# Shaping a minibinder for a Rubus argutus S-protein homolog

The target is an S-protein homolog from Rubus argutus, or possibly one domain of it.

Target sequence: MSQLPNRVLFLALFIALWWAPAKVTSTEPTMRSGQEINPWRWKTHVVINNGLGEGLNLTAHCKSKDHDLGTQVIADGGNYEWSFTVNFIKTTLYFCGFNWQDGGGVFDMYRADRDFIRCMQCRWVAQKDGVHGFPQDSDVNDLLYKWEKSPN

Starting binder sequence: MTEEEMKKEFKFFYKAFELFKKDPEKYKGSAGFKRFRSMALFFYLKYKDNEEFGEKIKEMFKVLFS

This is the structural model for those sequences.
């Protein structure tokens, strides 16, 4: 009984399948129970990555109409992230003022009409040429905010 | 959420659907698109017979779930 290789193989496959696929496959948690599901309660995340390189800090001050997230200093290679539920009646908008050694600007990091369909984790990477925005499942940016003029 | 609030939300949601129609391949397969389809299903199940926006709901459902 304990020397049957099939039992070990099945357990290994079962564990691997449980581990690997279970964490990401569900984007519609449920119509199964017959209860009403309000997708507006699903969290949206915005991530700002500092990809400037050369040890350069990025200062970001992000806010919406109702929330001031304060000033953050994001180290080279670092991230800043926040989450919220989208409110289309108030037209959810988060904008950030950026400043670094050679550039800055004020840019919209989340606009509900633009971004709701694009991403639930909305990623931005600050680089020397500007702030690059990415749709959820792409490493190719679809948005770019060029820095405003130096030297500020 | 009241039905008047849902009507305002639907108008805004339909603008996002128009953006999808301009470039469907940009959005398909993403988690954001999957959430968008879930919301379209929600509107379909609750409001497809609404006199004001039911026809737009049915259009969206047909396009997004075809």
């Amino acid at each position: 009984m304990s020397q049957l290789p099939n039992r070990v193989l099945f357990l290994a496959l079962f564990i691997a399948l449980w581990w690997a696929p279970a964490k990401v496959t569900s984007t519609e948690p449920t119509m199964r129970s017959g209860q009403e599901i309000n997708p507006w309660r699903w969290k949206t995340h915005v991530v700002i990555n500092n990809g400037l390189g050369e040890g350069l800090n990025l200062t970001a001050h992000c806010k919406s109409k109702d929330h001031d997230l304060g000033t953050q200093v994001i180290a080279d290679g670092g991230n800043y992230e926040w989450s919220f539920t989208v409110n289309f009646i108030k037209t959810t908008l988060y904008f950030c003022g950026f400043n670094w050694q050679d550039g800055g600007g004020v840019f919209d990091m989340y606009r509900a009409d633009r971004d709701f369909i694009r991403c639930m984790q909305c990623r931005w990477v600050a680089q020397k040429d500007g702030v690059h925005g990415f749709p959820q499942d792409s490493d190719v940016n679809d948005l770019l905010y060029k820095w405003e003029k130096s030297p500020n | 959420m009241t039905e008047e609030e849902m009507k305002k939300e639907f108008k805004f949601f339909y603008k996002a659907f128009e953006l999808f129609k301009k470039d469907p391949e940009k959005y398909k397969g993403s988690a954001g698109f999957k959430r968008f389809r879930s919301m379209a299903l929600f509107f379909y199940l609750k409001y497809k017979d609404n006199e004001e926006f039911g026809e737009k709901i049915k259009e969206m459902f047909k396009v997004l779930f075809s």

All structures and outcomes here are computed rather than measured, with each effect judged by comparing predicted interfaces.

## 1. Glu9 to Lys, Arg35 to Phe, Arg37 to Lys

These swaps, in the binder's first and third helices, leave the ranking about the same. The prediction cannot place either the starting design or the mutant reliably on the target, so there are no contacts to compare. The starting design remains the parent.

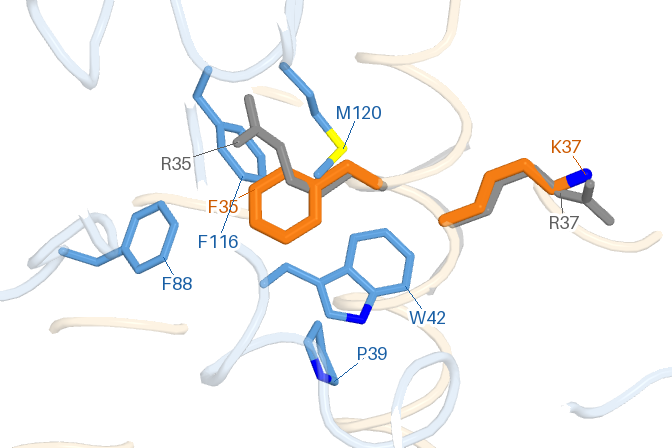
Arg35 to Phe and Arg37 to Lys near target Trp42, Phe116 and Met120, with old side chains gray, new ones orange and target residues blue. Each close-up shows one of several predicted models, with close polar atoms joined by dashes; the description keeps to bonds found in a majority of the models.

## 2. Glu9 to Lys

Alone, this charge reversal in helix 1 has a neutral predicted effect. Lys9 rests against target Trp40, but the contact brings no clear advantage, and the swap is dropped.

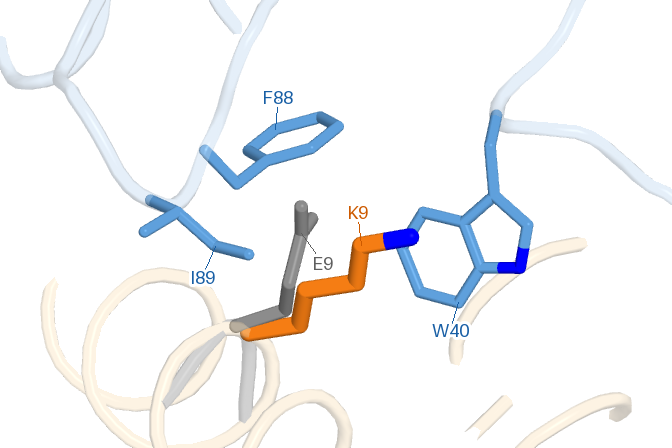
Glu9 to Lys, with target Trp40, Phe88 and Ile89.

## 3. Met6 to Asp, Glu9 to Asp, Phe12 to Asp

With three aspartates in helix 1, the mutant ranks lower and is discarded. Its placement is as uncertain as the parent's, so contacts offer no explanation. Aspartate is a poor helix former, which may contribute.

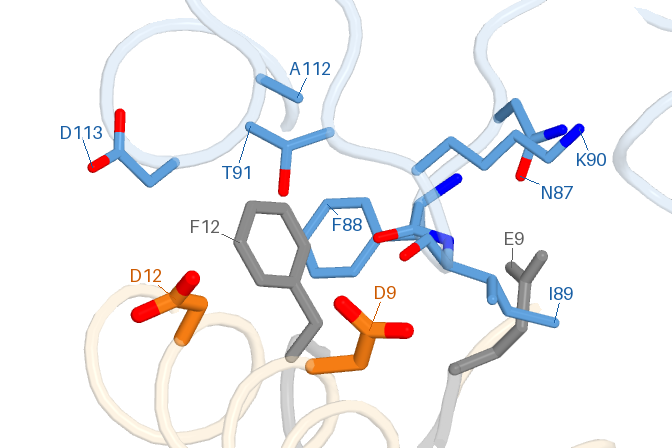
Phe12 to Asp and Glu9 to Asp, with target Phe88, Ile89 and Asp113.

## 4. Leu41 to Ala

Trimming this helix 3 side chain makes little difference to the ranking. Ala41 has no consistent partner on the target, and the parent keeps its leucine.

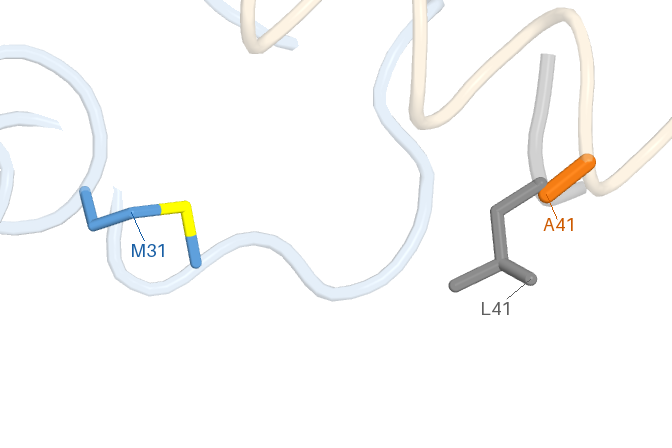
Leu41 to Ala, with target Met31.

## 5. Ser30 to Ala

The predicted effect of this swap, in the loop before helix 3, is large and positive. The binder now settles into a defined position, with Ala30 against target Ile117 and Arg118. A methyl group probably suits these greasy side-chain surfaces better than a hydroxyl that must give up its water. This mutant becomes the parent.

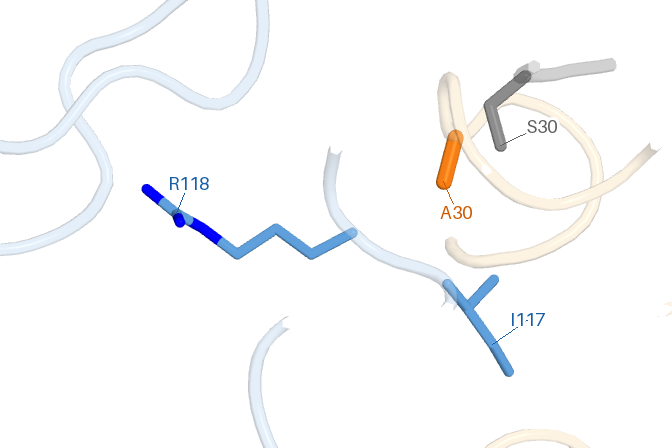
Ser30 to Ala, with target Ile117 and Arg118.

## 6. Phe12 to Gln, Ala30 to Glu, Phe36 to Leu

This mutant ranks far lower and is set aside. In the parent, Phe12 in helix 1 meets target Phe88, Ala30 meets Ile117 and Arg118, and Phe36 in helix 3 covers Phe116 and Ile117. With all three nonpolar contact residues made polar or smaller, the binder has no dependable placement. No single swap can be blamed.

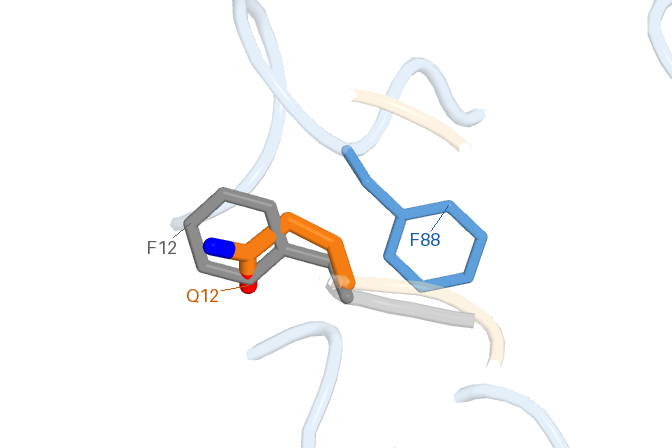
Phe12 to Gln, with target Phe88.

## 7. Glu5 to Arg, Ala31 to Leu, Phe42 to Tyr

Together these have a strongly negative predicted effect, so the parent stays. Its Glu5 in helix 1 grazes target Ile89, loop residue Ala31 sits against Cys119 and Gln136, and Phe42 in helix 3 lies on Trp40. The mutant's position becomes uncertain. Crowding in the loop is plausible, though the new charge or hydroxyl could also matter.

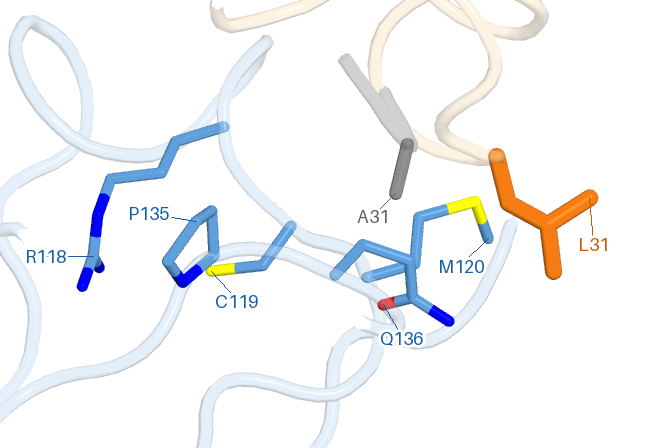
Ala31 to Leu, with target Cys119, Met120 and Gln136.

## 8. Lys34 to Pro

Proline near the start of helix 3 ranks higher. Lys34 lay against target Trp42, which Pro34 only brushes. Elsewhere, binder Glu9 trades a hydrogen bond to the target's Phe88 backbone for one to Trp40, Phe12 gains target Ile89, and Ala31 loses Cys119. Proline is often comfortable in a helix's first turn, so the benefit may come from steadying the backbone. The mutant is the new parent.

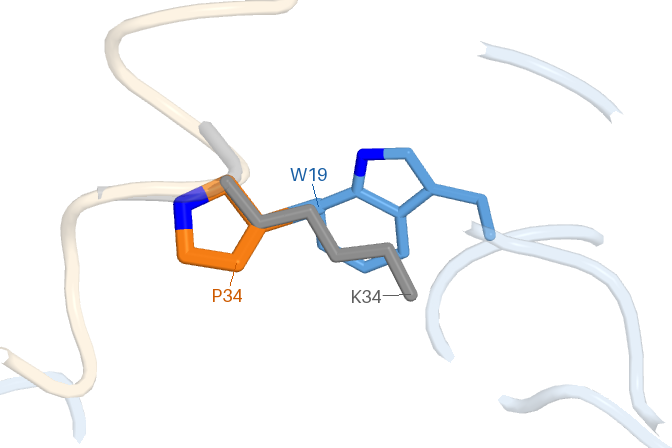
Lys34 to Pro, with target Trp19.

## 9. Leu19 to Pro

Here the predicted effect is negative. Both residues make only glancing contact with target Asp113, but binder Glu9 loses its hydrogen bond to Trp40. Proline this far into helix 1 probably distorts the helix, and Leu19 is retained.

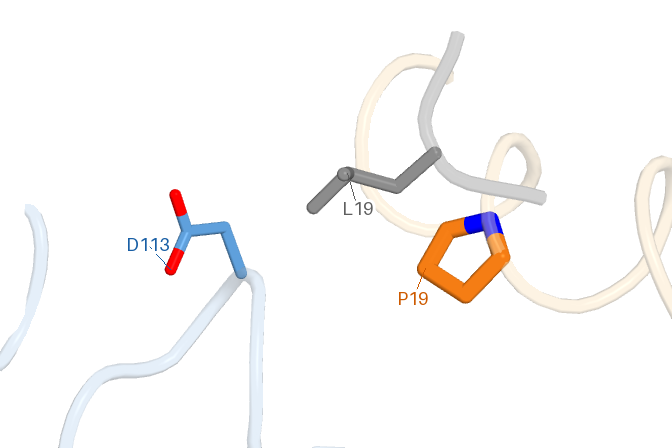
Leu19 to Pro, with target Asp113.

## 10. Glu9 to Lys, Ala30 to Ser, Arg35 to Phe

The mutant ranks much lower and is not kept. In the parent, Glu9 hydrogen-bonds to target Trp40 and touches Ile89. Arg35 lies along target Trp42, Phe116 and Met120 while hydrogen-bonding to Thr44 and the Phe116 backbone, bonds that a phenylalanine side chain cannot make. The binder no longer docks reliably, although undoing the helpful Ala30 could alone account for that.

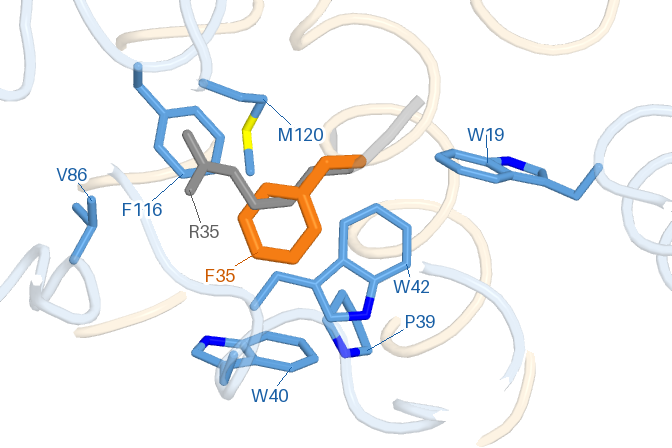
Arg35 to Phe, with target Trp42, Phe116 and Met120.

## 11. Pro34 to Ile

This swap has a large negative predicted effect. Ile34 gives up proline's light touch on target Trp42. Binder Phe20 gains Ile117, but Phe12 loses Ile89, and Ala30 comes away from Ile117 and Arg118. A branched residue may shape the start of helix 3 less suitably than proline or lysine, displacing the nearby loop. Pro34 stays.

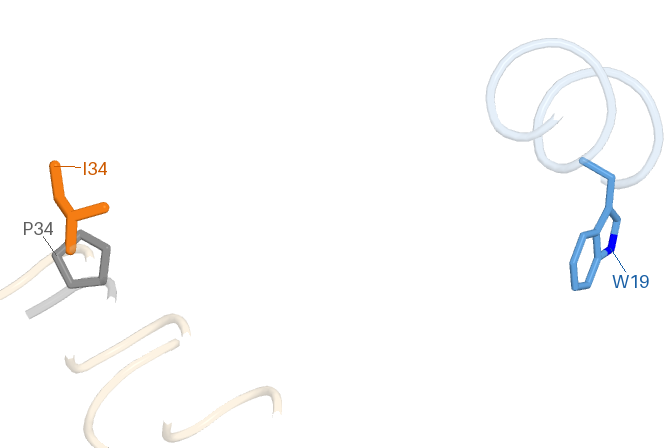
Pro34 to Ile, with target Trp19.

## 12. Ala16 to Ile, Ala30 to Ile, Phe65 to Ala

The combination ranks lower. Where Ala16 in helix 1 just reached target Ile117, Ile16 also meets Phe88, Asp113 and Phe116. Ile30 keeps Arg118 but loses Ile117, and position 65 in helix 4 has no lasting contact either way. The binder shifts, bringing its Glu5 onto target Ile89 and its Phe12 from Ile89 to Thr91 and Asp113. More contact need not mean a better fit, and the parent is unchanged.

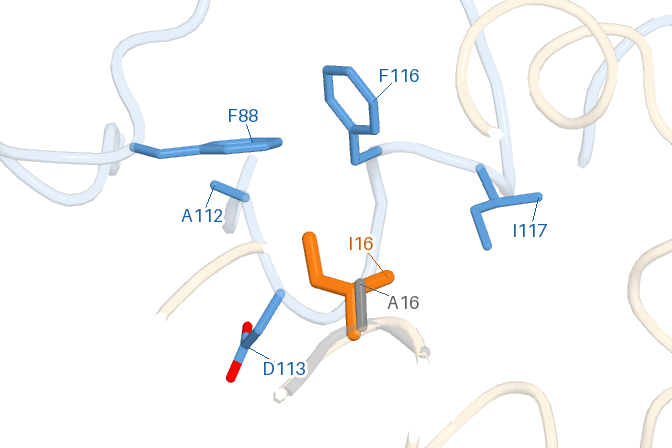
Ala16 to Ile, with target Phe88, Asp113, Phe116 and Ile117.

## 13. Phe33 to Pro

A proline at this position early in helix 3 ranks far lower. Phe33's ring rested on target Ile117, and Pro33 offers no replacement. As the binder moves, its Ala16 gains target Phe116, but Phe12 loses Ile89, Ala30 loses Ile117 and Ser38 loses Pro39. Either the missing ring or the constrained backbone could be responsible. The parent keeps Phe33.

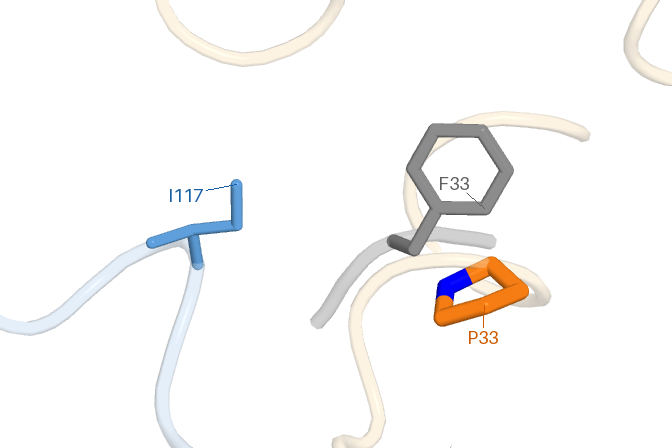
Phe33 to Pro, with target Ile117.

## 14. Phe36 to Ser

The predicted effect is strongly negative, and the swap is rejected. Phe36 covers target Phe116 and Ile117 from helix 3, and with serine the binder has no well-defined position. This hydrophobic patch appears to need a large nonpolar partner.

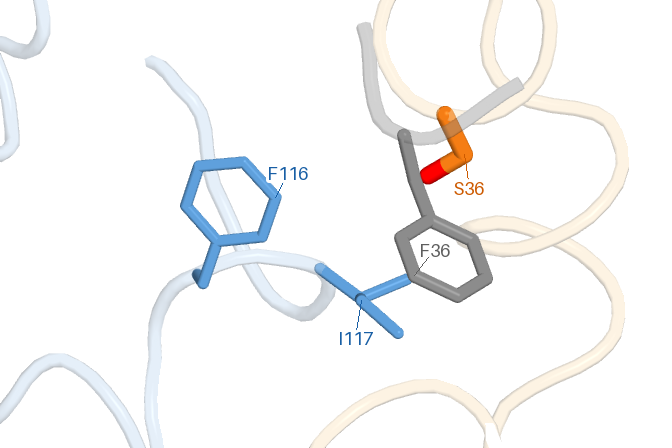
Phe36 to Ser, with target Phe116 and Ile117.

## 15. Glu5 to Phe, Phe13 to His, Phe61 to Tyr

This mutant ranks lower, leaving the parent in place. Phe5 loses the glutamate's faint contact with target Ile89. Phe13 in helix 1 lay on target Phe88, whereas His13 only skims Phe116. Position 61 in helix 4 stays clear of the target. Binder Glu9 gains a hydrogen bond to the Ile89 backbone and Ala31 regains Cys119, while Phe12 loses Ile89. Reduced aromatic packing is one possible cause, but it is not isolated.

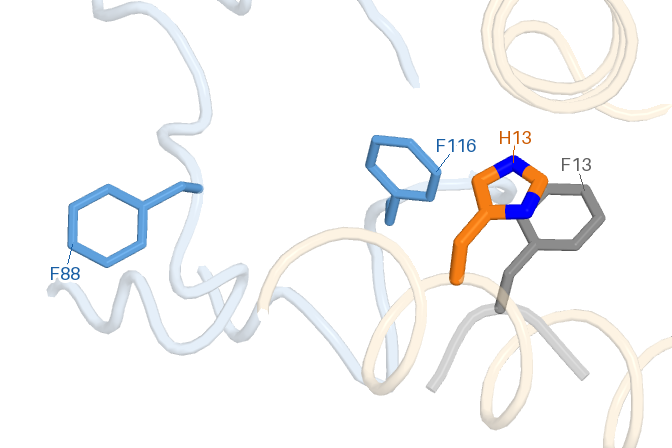
Phe13 to His, with target Phe88 and Phe116.

## 16. Ala16 to Asn, Lys26 to Tyr, Ala31 to Ser

The predicted effect of this trio is positive. Asn16 settles against target Phe116 and Ile117, where alanine hardly reached Ile117. In helix 2, Tyr26 hydrogen-bonds to target Asp142, whereas lysine had no regular partner. Ser31 keeps alanine's contact with target Gln136, leans on Met120 and hydrogen-bonds to its backbone. The binder shifts, and Phe12 leaves target Ile89. Well-placed polar groups may explain the gain, though no swap can take sole credit. All three pass into the new parent.

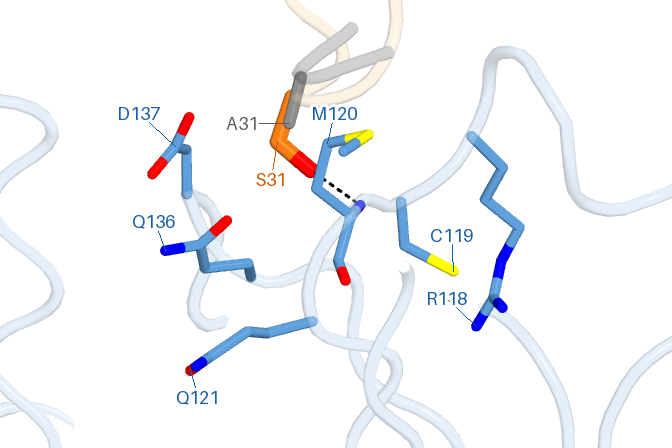
Ala31 to Ser, with target Cys119, Met120 and Gln136.

## 17. Ala30 to Val

Slightly enlarging this loop residue makes the mutant rank far lower. Val30 keeps target Ile117 and Arg118 and adds Pro135, but binder Phe33 loses Ile117 and Phe36 loses Phe116. The extra bulk seems to prop helix 3 away from its patch, so Ala30 remains.

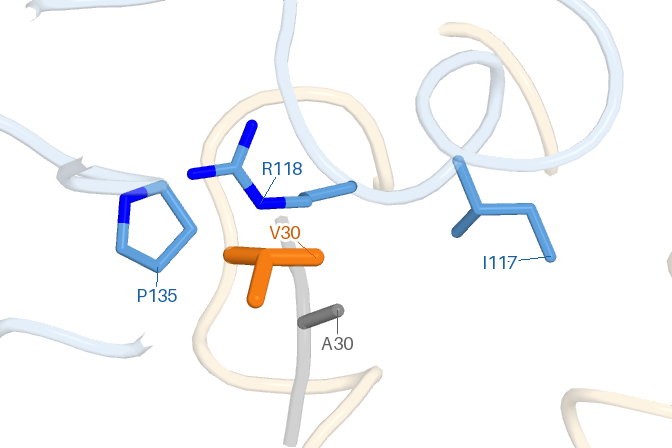
Ala30 to Val, with target Ile117, Arg118 and Pro135.

## 18. Arg35 to Ala

Shortening this helix 3 residue has a large negative predicted effect. Alanine can reproduce neither arginine's packing on target Trp42, Phe116 and Met120 nor its hydrogen bonds to Thr44 and the Phe116 backbone. The binder's placement becomes uncertain, suggesting that Arg35 is an anchor, and it is kept.

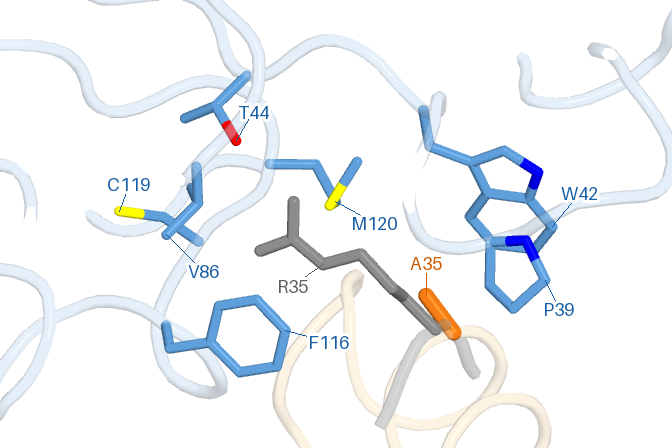
Arg35 to Ala, with target Trp42, Thr44, Phe116 and Met120.

## 19. Ser31 to Leu

With leucine in the loop, the mutant ranks much lower and is dropped. Leu31 still meets target Gln136 but loses both the packing on Met120 and the hydrogen bond to its backbone. Since alanine also supports a defined complex here, leucine's size probably matters along with the missing hydroxyl.

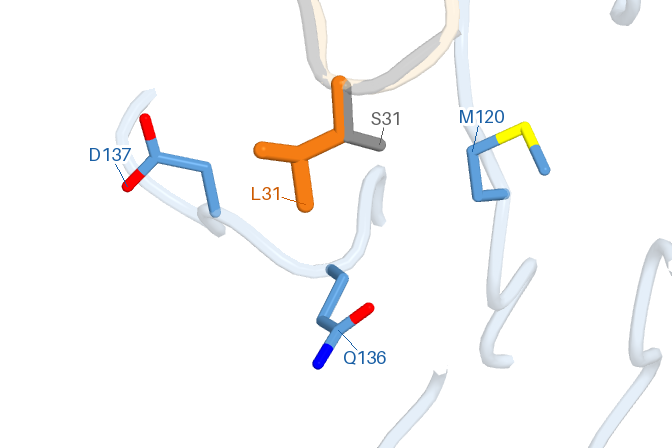
Ser31 to Leu, with target Met120, Gln136 and Asp137.

## What this target wants from a binder

The best design is mutant 16, which ranks far higher than the start and has a confidently predicted interface. It carries Ala16 to Asn, Lys26 to Tyr, Ser30 to Ala, Ala31 to Ser and Lys34 to Pro.

Final binder sequence: MTEEEMKKEFKFFYKNFELFKKDPEYYKGASGFPRFRSMALFFYLKYKDNEEFGEKIKEMFKVLFS

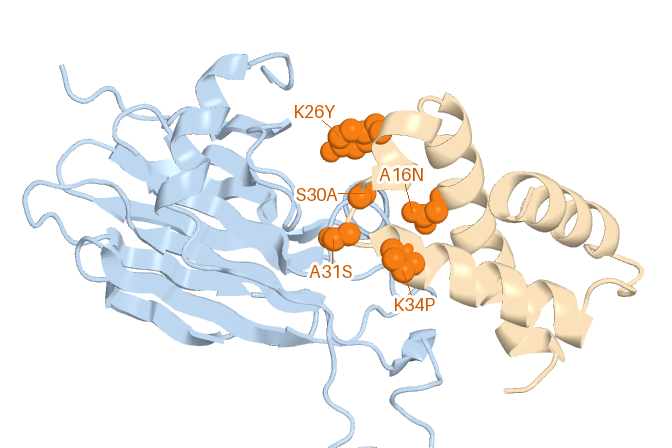
The final complex, with the target pale blue, the binder pale orange and side chains that differ from the start as orange spheres.

The predictions favor large nonpolar side chains over the target's hydrophobic surface. Binder Phe33 and Phe36 cover the patch formed by target Phe116 and Ile117. Phe12 meets target Phe88, and Met39, Phe42 and Phe43 gather around Trp40, though these are not tested singly.

They also favor an arginine at binder position 35, combining long-chain packing with hydrogen bonds to target Thr44 and the Phe116 backbone. Further modelled bonds join binder Glu9 to target Trp40, Tyr26 to Asp142, Ser31 to the Met120 backbone, and the Gly32 backbone to that of Ile117.

The binder's loop fares best with small residues, alanine at 30 and serine at 31, followed by proline at 34. The predictions disfavor serine or valine at 30, leucine at 31, isoleucine at 34, proline at 19 or 33, and small replacements for Arg35 or Phe36.